Interviewer: The target is a mycobacterial PknH-like extracellular domain protein: MNADSLIVSLDDVRRIAGVAALTDASRPAVQPKHFTSDAPGPCASVSDQQAIFDDHWTQFRSVAYSGDSYSGVGDVKIRAVADVVQSVGVYPTNDAARATFDRLVPDLKACPGLHARNYDFTVQQPDASTVVLEFPGRSPWKTAYRVKSSVLVNVAALGFSQAEQTAETVLQNITDRIK

The starting minibinder is: GKKVKLVEVPGYEPPIEKNLTDDDRKQIQDAIDYILENNDELGQVFELVLRDADGEIIYRTFVVIVDAADPNN

Folding the sequences together gives this model.
């Protein structure tokens, strides 16, 4: 299974999100990145790709579509942020992908109990293979994780009104491509 | 109504606030007012950055437009 074939195109994501300004400003990442943050231990699995996917994958792809725009008032620079990030890891076996997902879930469930700043989400698990993070107060972003066959998928969406629906729809589109 | 809520976005730079003058605080408030006057969509995210004369960041924050009537905001 080719990880590139699982990624939803820019044109499709623009349509799903209702954000025509999204662009693919950078090349797809072929290995998980460590995102700098002050996330305590189990909270790393919220956004740190190395924590999410670990190192047992055989193929990895992450694509970020971004619609940043800039303005300012006085000396204050204002950046409007809109992002959709798709990440897929293909593992040697179904069991390896499942084990990675199963390790991830307890960390995500433990994270809110640490009461770290901005990690006050609840964990939704609509089925045994899917986790969705729900942030309070119409949070600026949505993050979802799914395992199917030998593939672990993570989709994050941020900064626009349809972010929640976009993350869900993109996740489902990726999942439908997994044989 | 709508308002802004301060947020930290996992995977983005942490907030900064260093020795702001009254004029700096006024400019920051003017920027927040501008965001609210020009944007109606809930869930929109904005990064605000202010630098000093040496180019050092003295203020950085993320805000999200939220429904002021929602008790979770």
């Amino acid at each position: 299974m080719n990880a590139d074939s699982l990624i939803v195109s820019l044109d499709d994501v623009r349509r799903i999100a209702g954000v025509a300004a999204l662009t693919d400003a950078s090349r797809p990442a072929v290995q998980p990145k460590h995102f700098t943050s002050d996330a305590p231990g189990p909270c790393a699995s919220v956004s740190d790709q190395q924590a999410i996917f670990d190192d047992h994958w055989t193929q990895f792809r992450s694509v970020a579509y971004s619609g940043d725009s800039y303005s300012g008032v006085g000396d204050v620079k204002i950046r409007a942020v809109a992002d959709v990030v798709q990440s897929v890891g293909v593992y040697p076996t179904n069991d390896a992908a499942r084990a990675t997902f199963d390790r991830l879930v307890p960390d995500l469930k433990a994270c809110p109990g640490l009461h770290a700043r901005n990690y006050d989400f609840t964990v939704q698990q609509p089925d045994a293979s899917t986790v969705v993070l729900e942030f309070p107060g119409r949070s600026p972003w949505k993050t979802a994780y799914r395992v199917k066959s030998s593939v672990l998928v993570n989709v994050a969406a941020l900064g626009f009104s349809q972010a929640e629906q976009t993350a869900e729809t993109v996740l489902q589109n990726i999942t439908d491509r997994i044989k | 109504g709508k308002k802004v809520k301060l947020v930290e976005v996992p995977g983005y730079e942490p907030p900064i606030e260093k020795n702001l003058t009254d004029d700096d605080r006024k400019q920051i408030q003017d920027a927040i007012d501008y965001i609210l006057e020009n944007n109606d969509e809930l869930g929109q995210v904005f990064e605000l950055v202010l630098r000093d004369a040496d180019g050092e960041i003295i203020y950085r924050t993320f805000v999200v437009i939220v429904d002021a009537a929602d008790p979770n905001n």

Designer: All structures and outcomes here are computed, and none has experimental confirmation.

Interviewer: The first design is E41R+V45K. Binder E41 hydrogen-bonds to target S161, while V45 pairs backbones with target V81 and touches P140 and G159. Is recognition predicted to improve?

Designer: No, it worsens greatly. R41 loses target S161 and only grazes G159. K45 keeps its backbone pairing, but the binder shifts, and its Y12 loses target V81 and D83. Long, positive side chains may fit poorly here, though either substitution could be responsible.

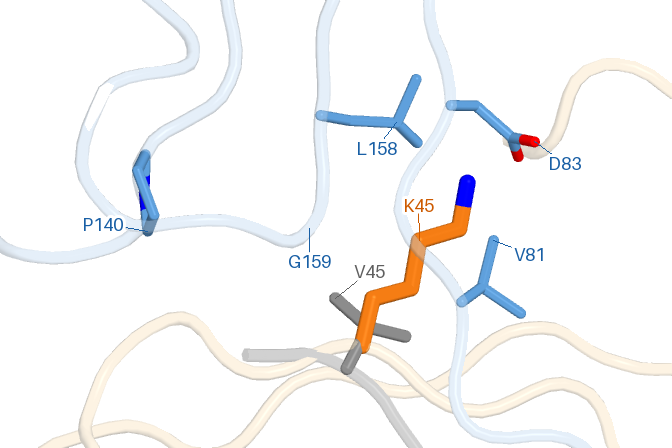
V45K near target V81, P140, L158 and G159, with the old side chain gray, the new one orange and target residues blue. Here and below, any dashes link polar atoms that lie close in one sampled model; some don't hold up in repeat predictions, and the text doesn't count them.

Interviewer: Binder loop residue N72 just brushes target G137. How would binding shift with N72I?

Designer: It would probably not shift. I72 rests against target G137, but glycine offers little surface to bury, which may explain why. The starting sequence remains the working design.

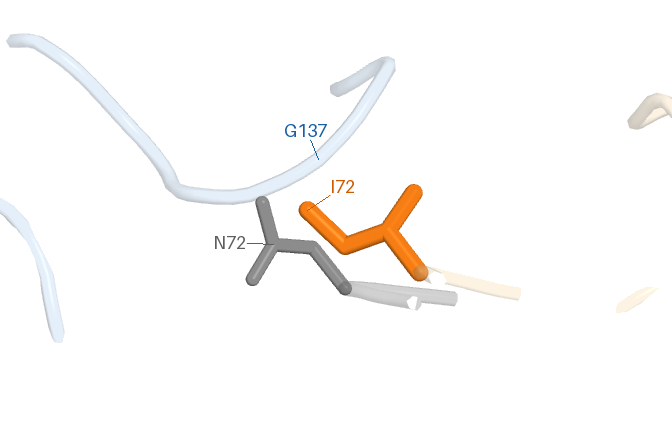
N72I beside target G137.

Interviewer: In K2I+E13Q+F62Y, binder K2 and E13 have no lasting target contact, and F62 skims target R79 and V81. Would this variant bind less well than the working design?

Designer: No, it is predicted to bind better, and becomes the working design. I2 and Q13 stay off the target, and Y62 only skims target R79. The contacts don't explain the gain.

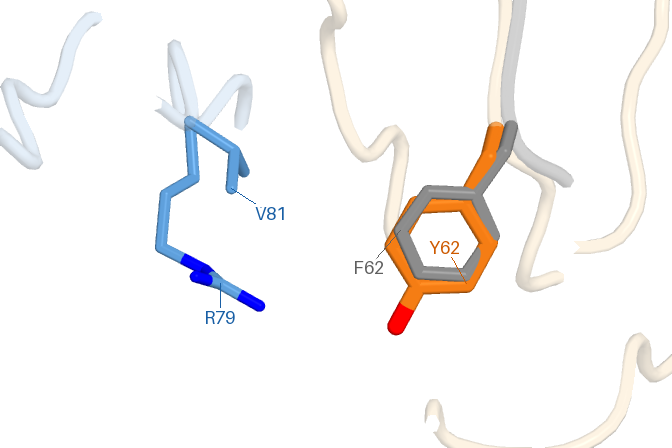
F62Y near target R79 and V81.

Interviewer: In one binder loop, E8 hydrogen-bonds to target N118 and P10 lies against Y119. Would you keep E8L+P10I or drop it?

Designer: Drop it; predicted binding suffers. L8 touches target N118 and Y119 without that hydrogen bond, and I10 reaches target V46, S47, W141 and T143. The added nonpolar contact may not repay losing a polar partner and proline's rigidity.

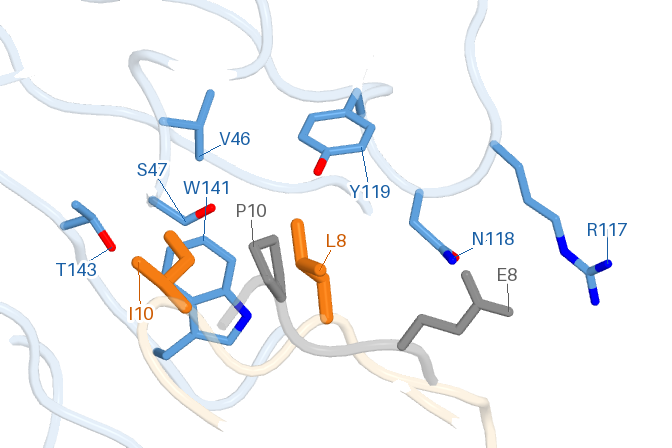
E8L+P10I among target V46, N118, Y119 and W141.

Interviewer: P10T+N73Y also replaces the proline beside target Y119, along with binder N73, which hydrogen-bonds to the backbone of target R138. Does modelled recognition improve?

Designer: No, it worsens. T10 hydrogen-bonds to target D120 and W141, and Y73 to the P136 backbone. However, binder V7, V9 and Y12 lose nonpolar contacts. Proline may help shape this loop, although neither replacement comes alone.

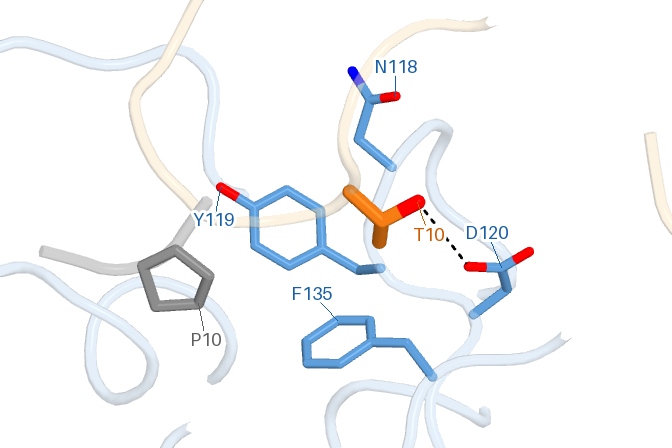
P10T near target N118, Y119, D120 and F135, with the old binder laid onto the new pose.

Interviewer: Binder V45 sits on a strand against target V81, P140, L158 and G159, while N72 grazes G137. What would V45I+N72D do to binding?

Designer: It would likely weaken. I45 adds a backbone bond to target G159, but D72 makes no lasting contact, and binder positions 7, 45 and 64 all lose target P140. The larger isoleucine may disturb the fit, though the aspartate could contribute.

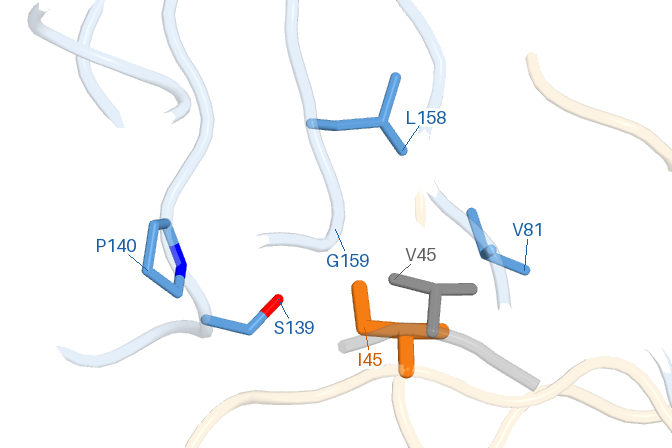
V45I beside target V81, S139, P140 and G159.

Interviewer: Binder helix residue A31 touches target V76 and I78, and strand residue F46 touches I78 and A80. Would A31V+F46D bind less well?

Designer: Yes, far less well in the prediction, which finds no reliable binding arrangement. Burying a charge against that nonpolar patch is probably costly, and valine might also crowd the helix.

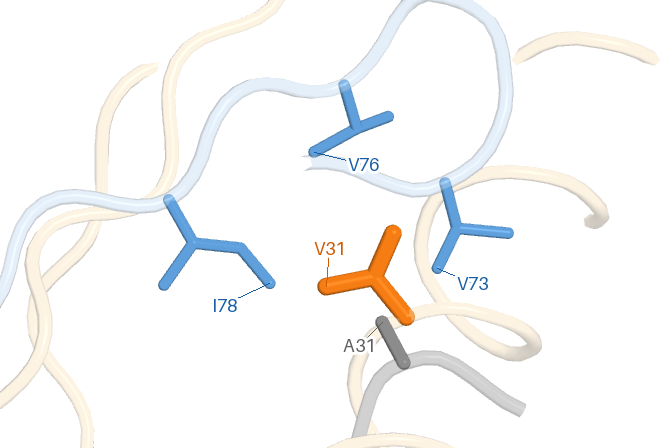
A31V near target V73, V76 and I78.

Interviewer: V45I+F46Y+P71L changes the binder's valine at target V81, its phenylalanine at target I78 and A80, and a proline without steady contact. Keep or drop?

Designer: Drop it; modelled binding suffers. I45 and Y46 retain those partners and L71 stays clear, but the pose moves and binder E8 loses its hydrogen bond to target N118. The strand may tolerate extra bulk poorly, though no substitution is isolated.

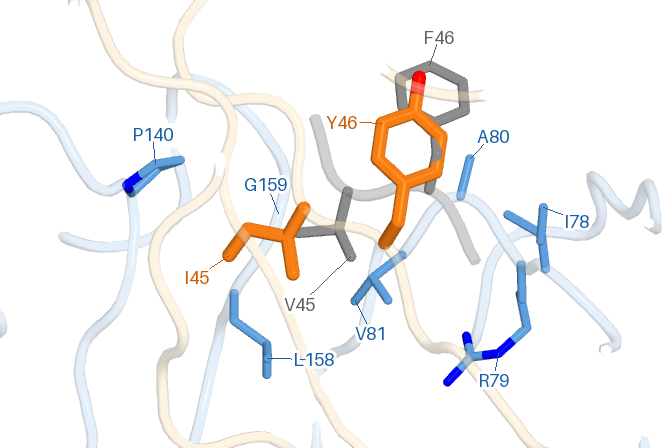
V45I+F46Y near target I78, A80, V81 and G159.

Interviewer: Binder V9 leans on target L158, and V49 pairs backbones with target K77. Does V9D+V49T confer better predicted recognition?

Designer: Yes, recognition improves, and this becomes the working design. D9 hydrogen-bonds to target S139 and touches W141, while T49 preserves the strand pairing. Binder E8 gains a backbone bond to target N118, although Y12 gives up target V81 and D83. A polar anchor may reseat the loop favorably, but threonine could share the credit.

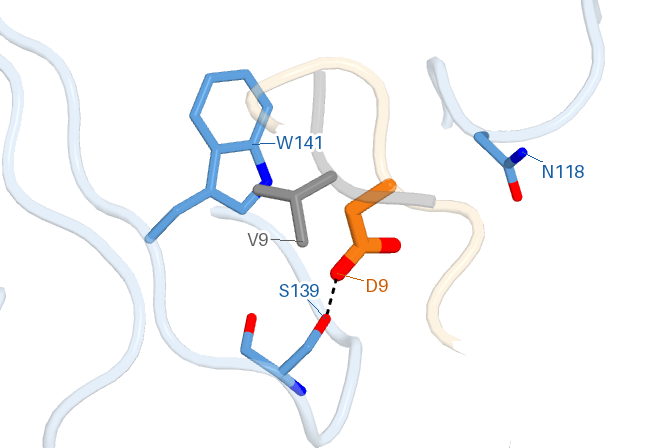
V9D near target N118, S139 and W141, with the old binder laid onto the new pose.

Interviewer: Binder helix residue Q27 hydrogen-bonds to the target's D75 backbone, and N39 has no regular partner. How would binding respond to Q27F+N39I?

Designer: It would likely weaken sharply. F27 meets target G74 and I39 meets Y70, but phenylalanine cannot supply glutamine's hydrogen bond. Binder V7, E8 and D9 lose contacts too, so the disturbance seems to spread.

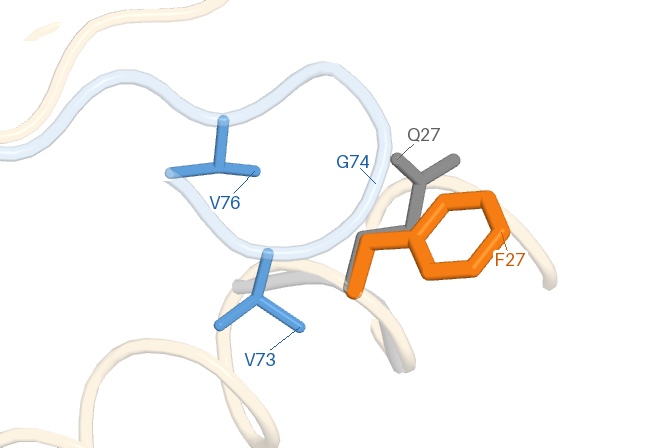
Q27F near target V73, G74 and V76, with the old binder laid onto the new pose.

Interviewer: F46M alone replaces the binder's ring against target I78 and A80. Would it bind less well?

Designer: Yes, it is expected to bind far less well. M46 touches the same residues, yet binder V7, E8 and Y12 lose contacts elsewhere. Being nonpolar is apparently not enough; phenylalanine's rigid shape may set how the whole binder sits.

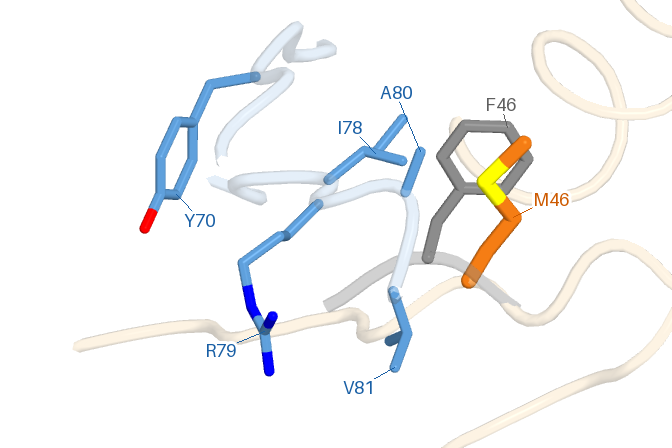
F46M beside target I78 and A80.

Interviewer: Binder D9 engages target S139 and W141, and V45 pairs with target V81 and G159. Would you keep D9L+V45I?

Designer: Drop it; predicted binding suffers badly. L9 touches target W141 and L158 but forfeits the S139 hydrogen bond, and I45 loses its backbone bond to G159. Binder Y12 returns to target V81 and D83. This suggests the loop's polar arrangement matters, though isoleucine may also hurt.

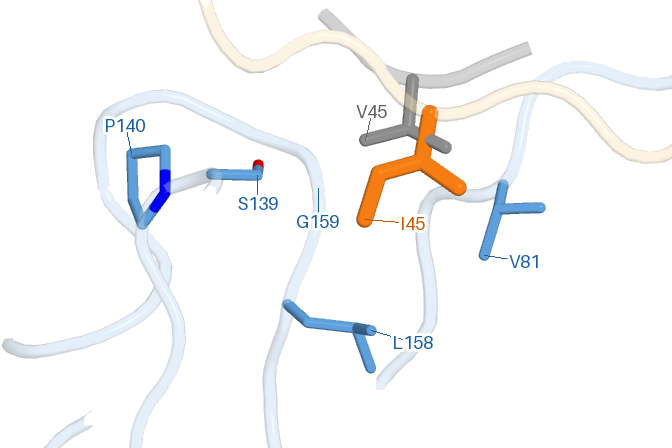
V45I near target V81, S139 and G159.

Interviewer: Binder V4, on the first strand, has no sustained target contact. Does V4L improve computed recognition?

Designer: Yes, it does, and V4L joins the working design. L4 also stays off the target, so contacts offer no explanation. Leucine might support the binder's own fold.

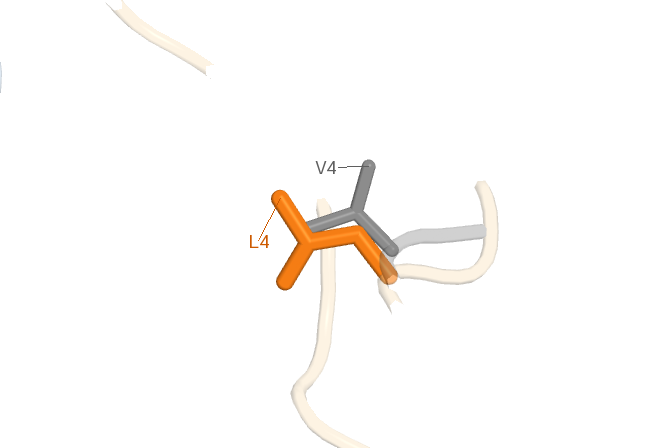
V4L, with no target residue close enough to be drawn.

Interviewer: Binder D30 grazes target V73, F46 covers I78 and A80, and L48 touches V76. How would binding shift with D30I+F46V+L48D?

Designer: It would likely weaken greatly, and no dependable pose emerges. Valine removes the ring while aspartate puts a charge where leucine meets target V76, plausibly undermining the nonpolar center. The effect of I30 can't be separated.

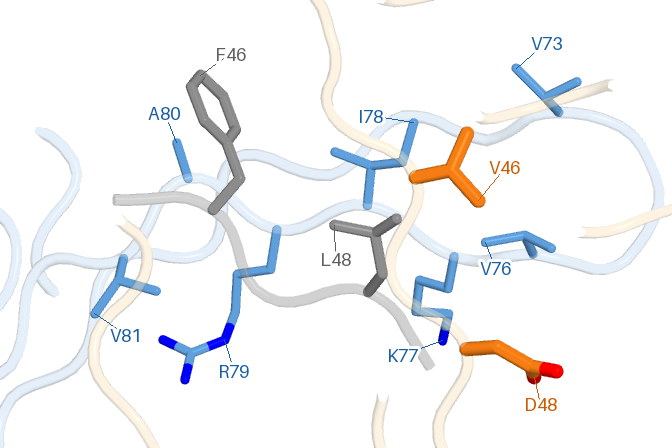
F46V+L48D near target V76, I78 and A80, with the variant laid onto the earlier design's pose.

Interviewer: Binder loop residue G11 lightly contacts target F35, W141 and L158. Would G11A bind less well?

Designer: Yes, less well, as modelled. A11 presses against target W141, while binder D9 loses the salt bridge to target R138 and the bond to the S139 backbone that it has in the working design. Even a methyl group may displace this loop.

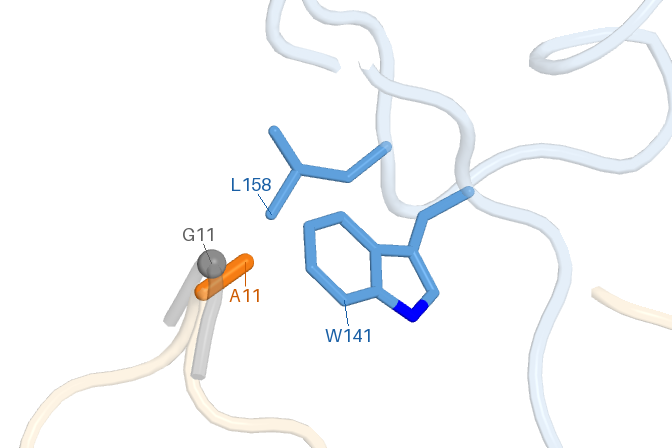
G11A beside target W141 and L158.

Interviewer: And G11S, at that same glycine near target W141: keep or drop?

Designer: Drop it; predicted binding falls steeply. S11 hydrogen-bonds to target W141, but binder D9 again loses R138, and E8 loses its backbone bond to target N118. Both replacements suggest the loop needs glycine's small size or backbone freedom.

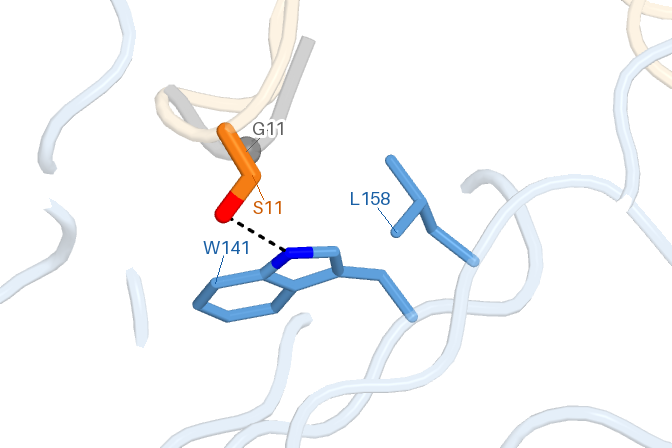
G11S beside target W141 and L158.

Interviewer: Binder Y12 hydrogen-bonds to target S139 and the P140 and G159 backbones, and touches L158. Binder Y62 now rests on target V81. Is Y12I+Y62L predicted to improve recognition?

Designer: No, it worsens greatly. I12 contacts target D83 instead, L62 scarcely reaches V81, and binder V7, E8 and D9 lose contacts. Neither replacement has tyrosine's reach or hydroxyl, which probably matters most at position 12, though the pair can't establish that.

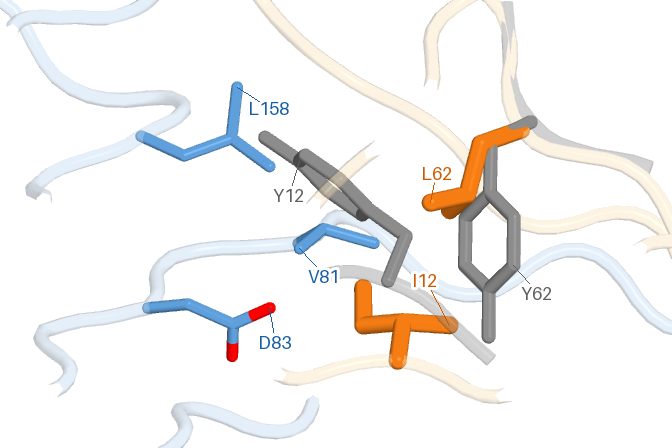
Y12I+Y62L near target V81, D83 and L158, with the old binder laid onto the new pose.

Interviewer: Binder Q27 bonds to the target's D75 backbone, E47 pairs backbones and forms a salt bridge with R79, and L48 touches V76. What would Q27L+E47D+L48E do to binding?

Designer: It would likely weaken severely, with no trustworthy pose. Leucine cannot make the side-chain hydrogen bond, aspartate shortens the reach toward target R79, and glutamate brings charge to a nonpolar site. Any of these could contribute.

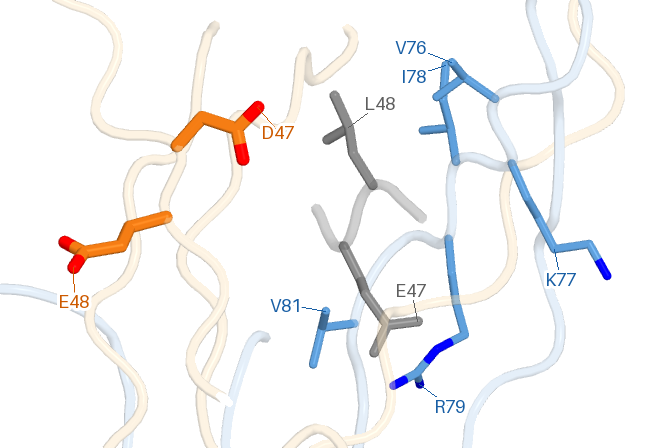
E47D+L48E near target V76, I78 and R79, with the variant laid onto the earlier design's pose.

Interviewer: Which design comes out best?

Designer: The one carrying K2I+V4L+V9D+E13Q+V49T+F62Y. It has a confidently modelled interface and is predicted to bind far better than the start: GIKLKLVEDPGYQPPIEKNLTDDDRKQIQDAIDYILENNDELGQVFELTLRDADGEIIYRTYVVIVDAADPNN

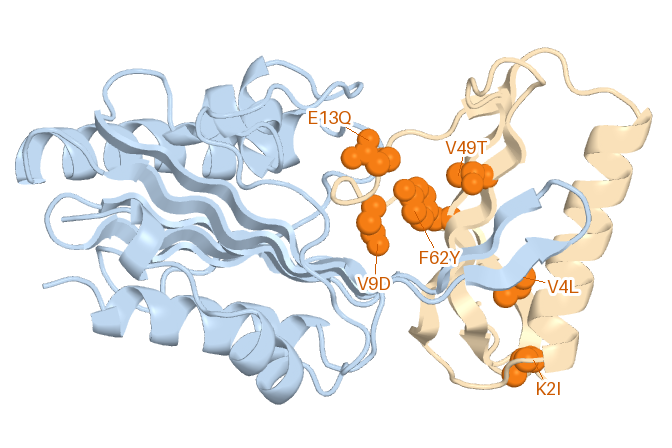
The final complex, target pale blue and binder pale orange, with side chains that differ from the start as orange spheres.

Interviewer: What does this target want from a binder?

Designer: The predictions favor a strand whose positions 45, 47 and 49 pair backbones with target V81, R79 and K77, with valine at 45 and glutamate at 47 for the R79 salt bridge. Binder F46, L48 and L50, with helix residues A31, Y34 and I35, cover the nonpolar surface around target V73, V76, I78 and A80. Phenylalanine at 46 has the most direct support, since even methionine fares much worse. Binder Q27 adds a hydrogen bond to the target's D75 backbone.

They also favor a precisely shaped, partly polar binder loop: E8 toward target R117 and N118, D9 toward R138 and S139, P10 against Y119, F135 and W141, glycine at 11, and Y12 reaching S139 and neighboring backbone groups.

They disfavor charges at binder positions 46 and 48, larger residues at 45, a side chain at 11, and trading hydrogen bonds for nonpolar bulk. Apart from positions 11 and 46, those warnings rest on combined substitutions. A new local contact often comes with losses elsewhere, so judge each substitution by how the whole binder sits.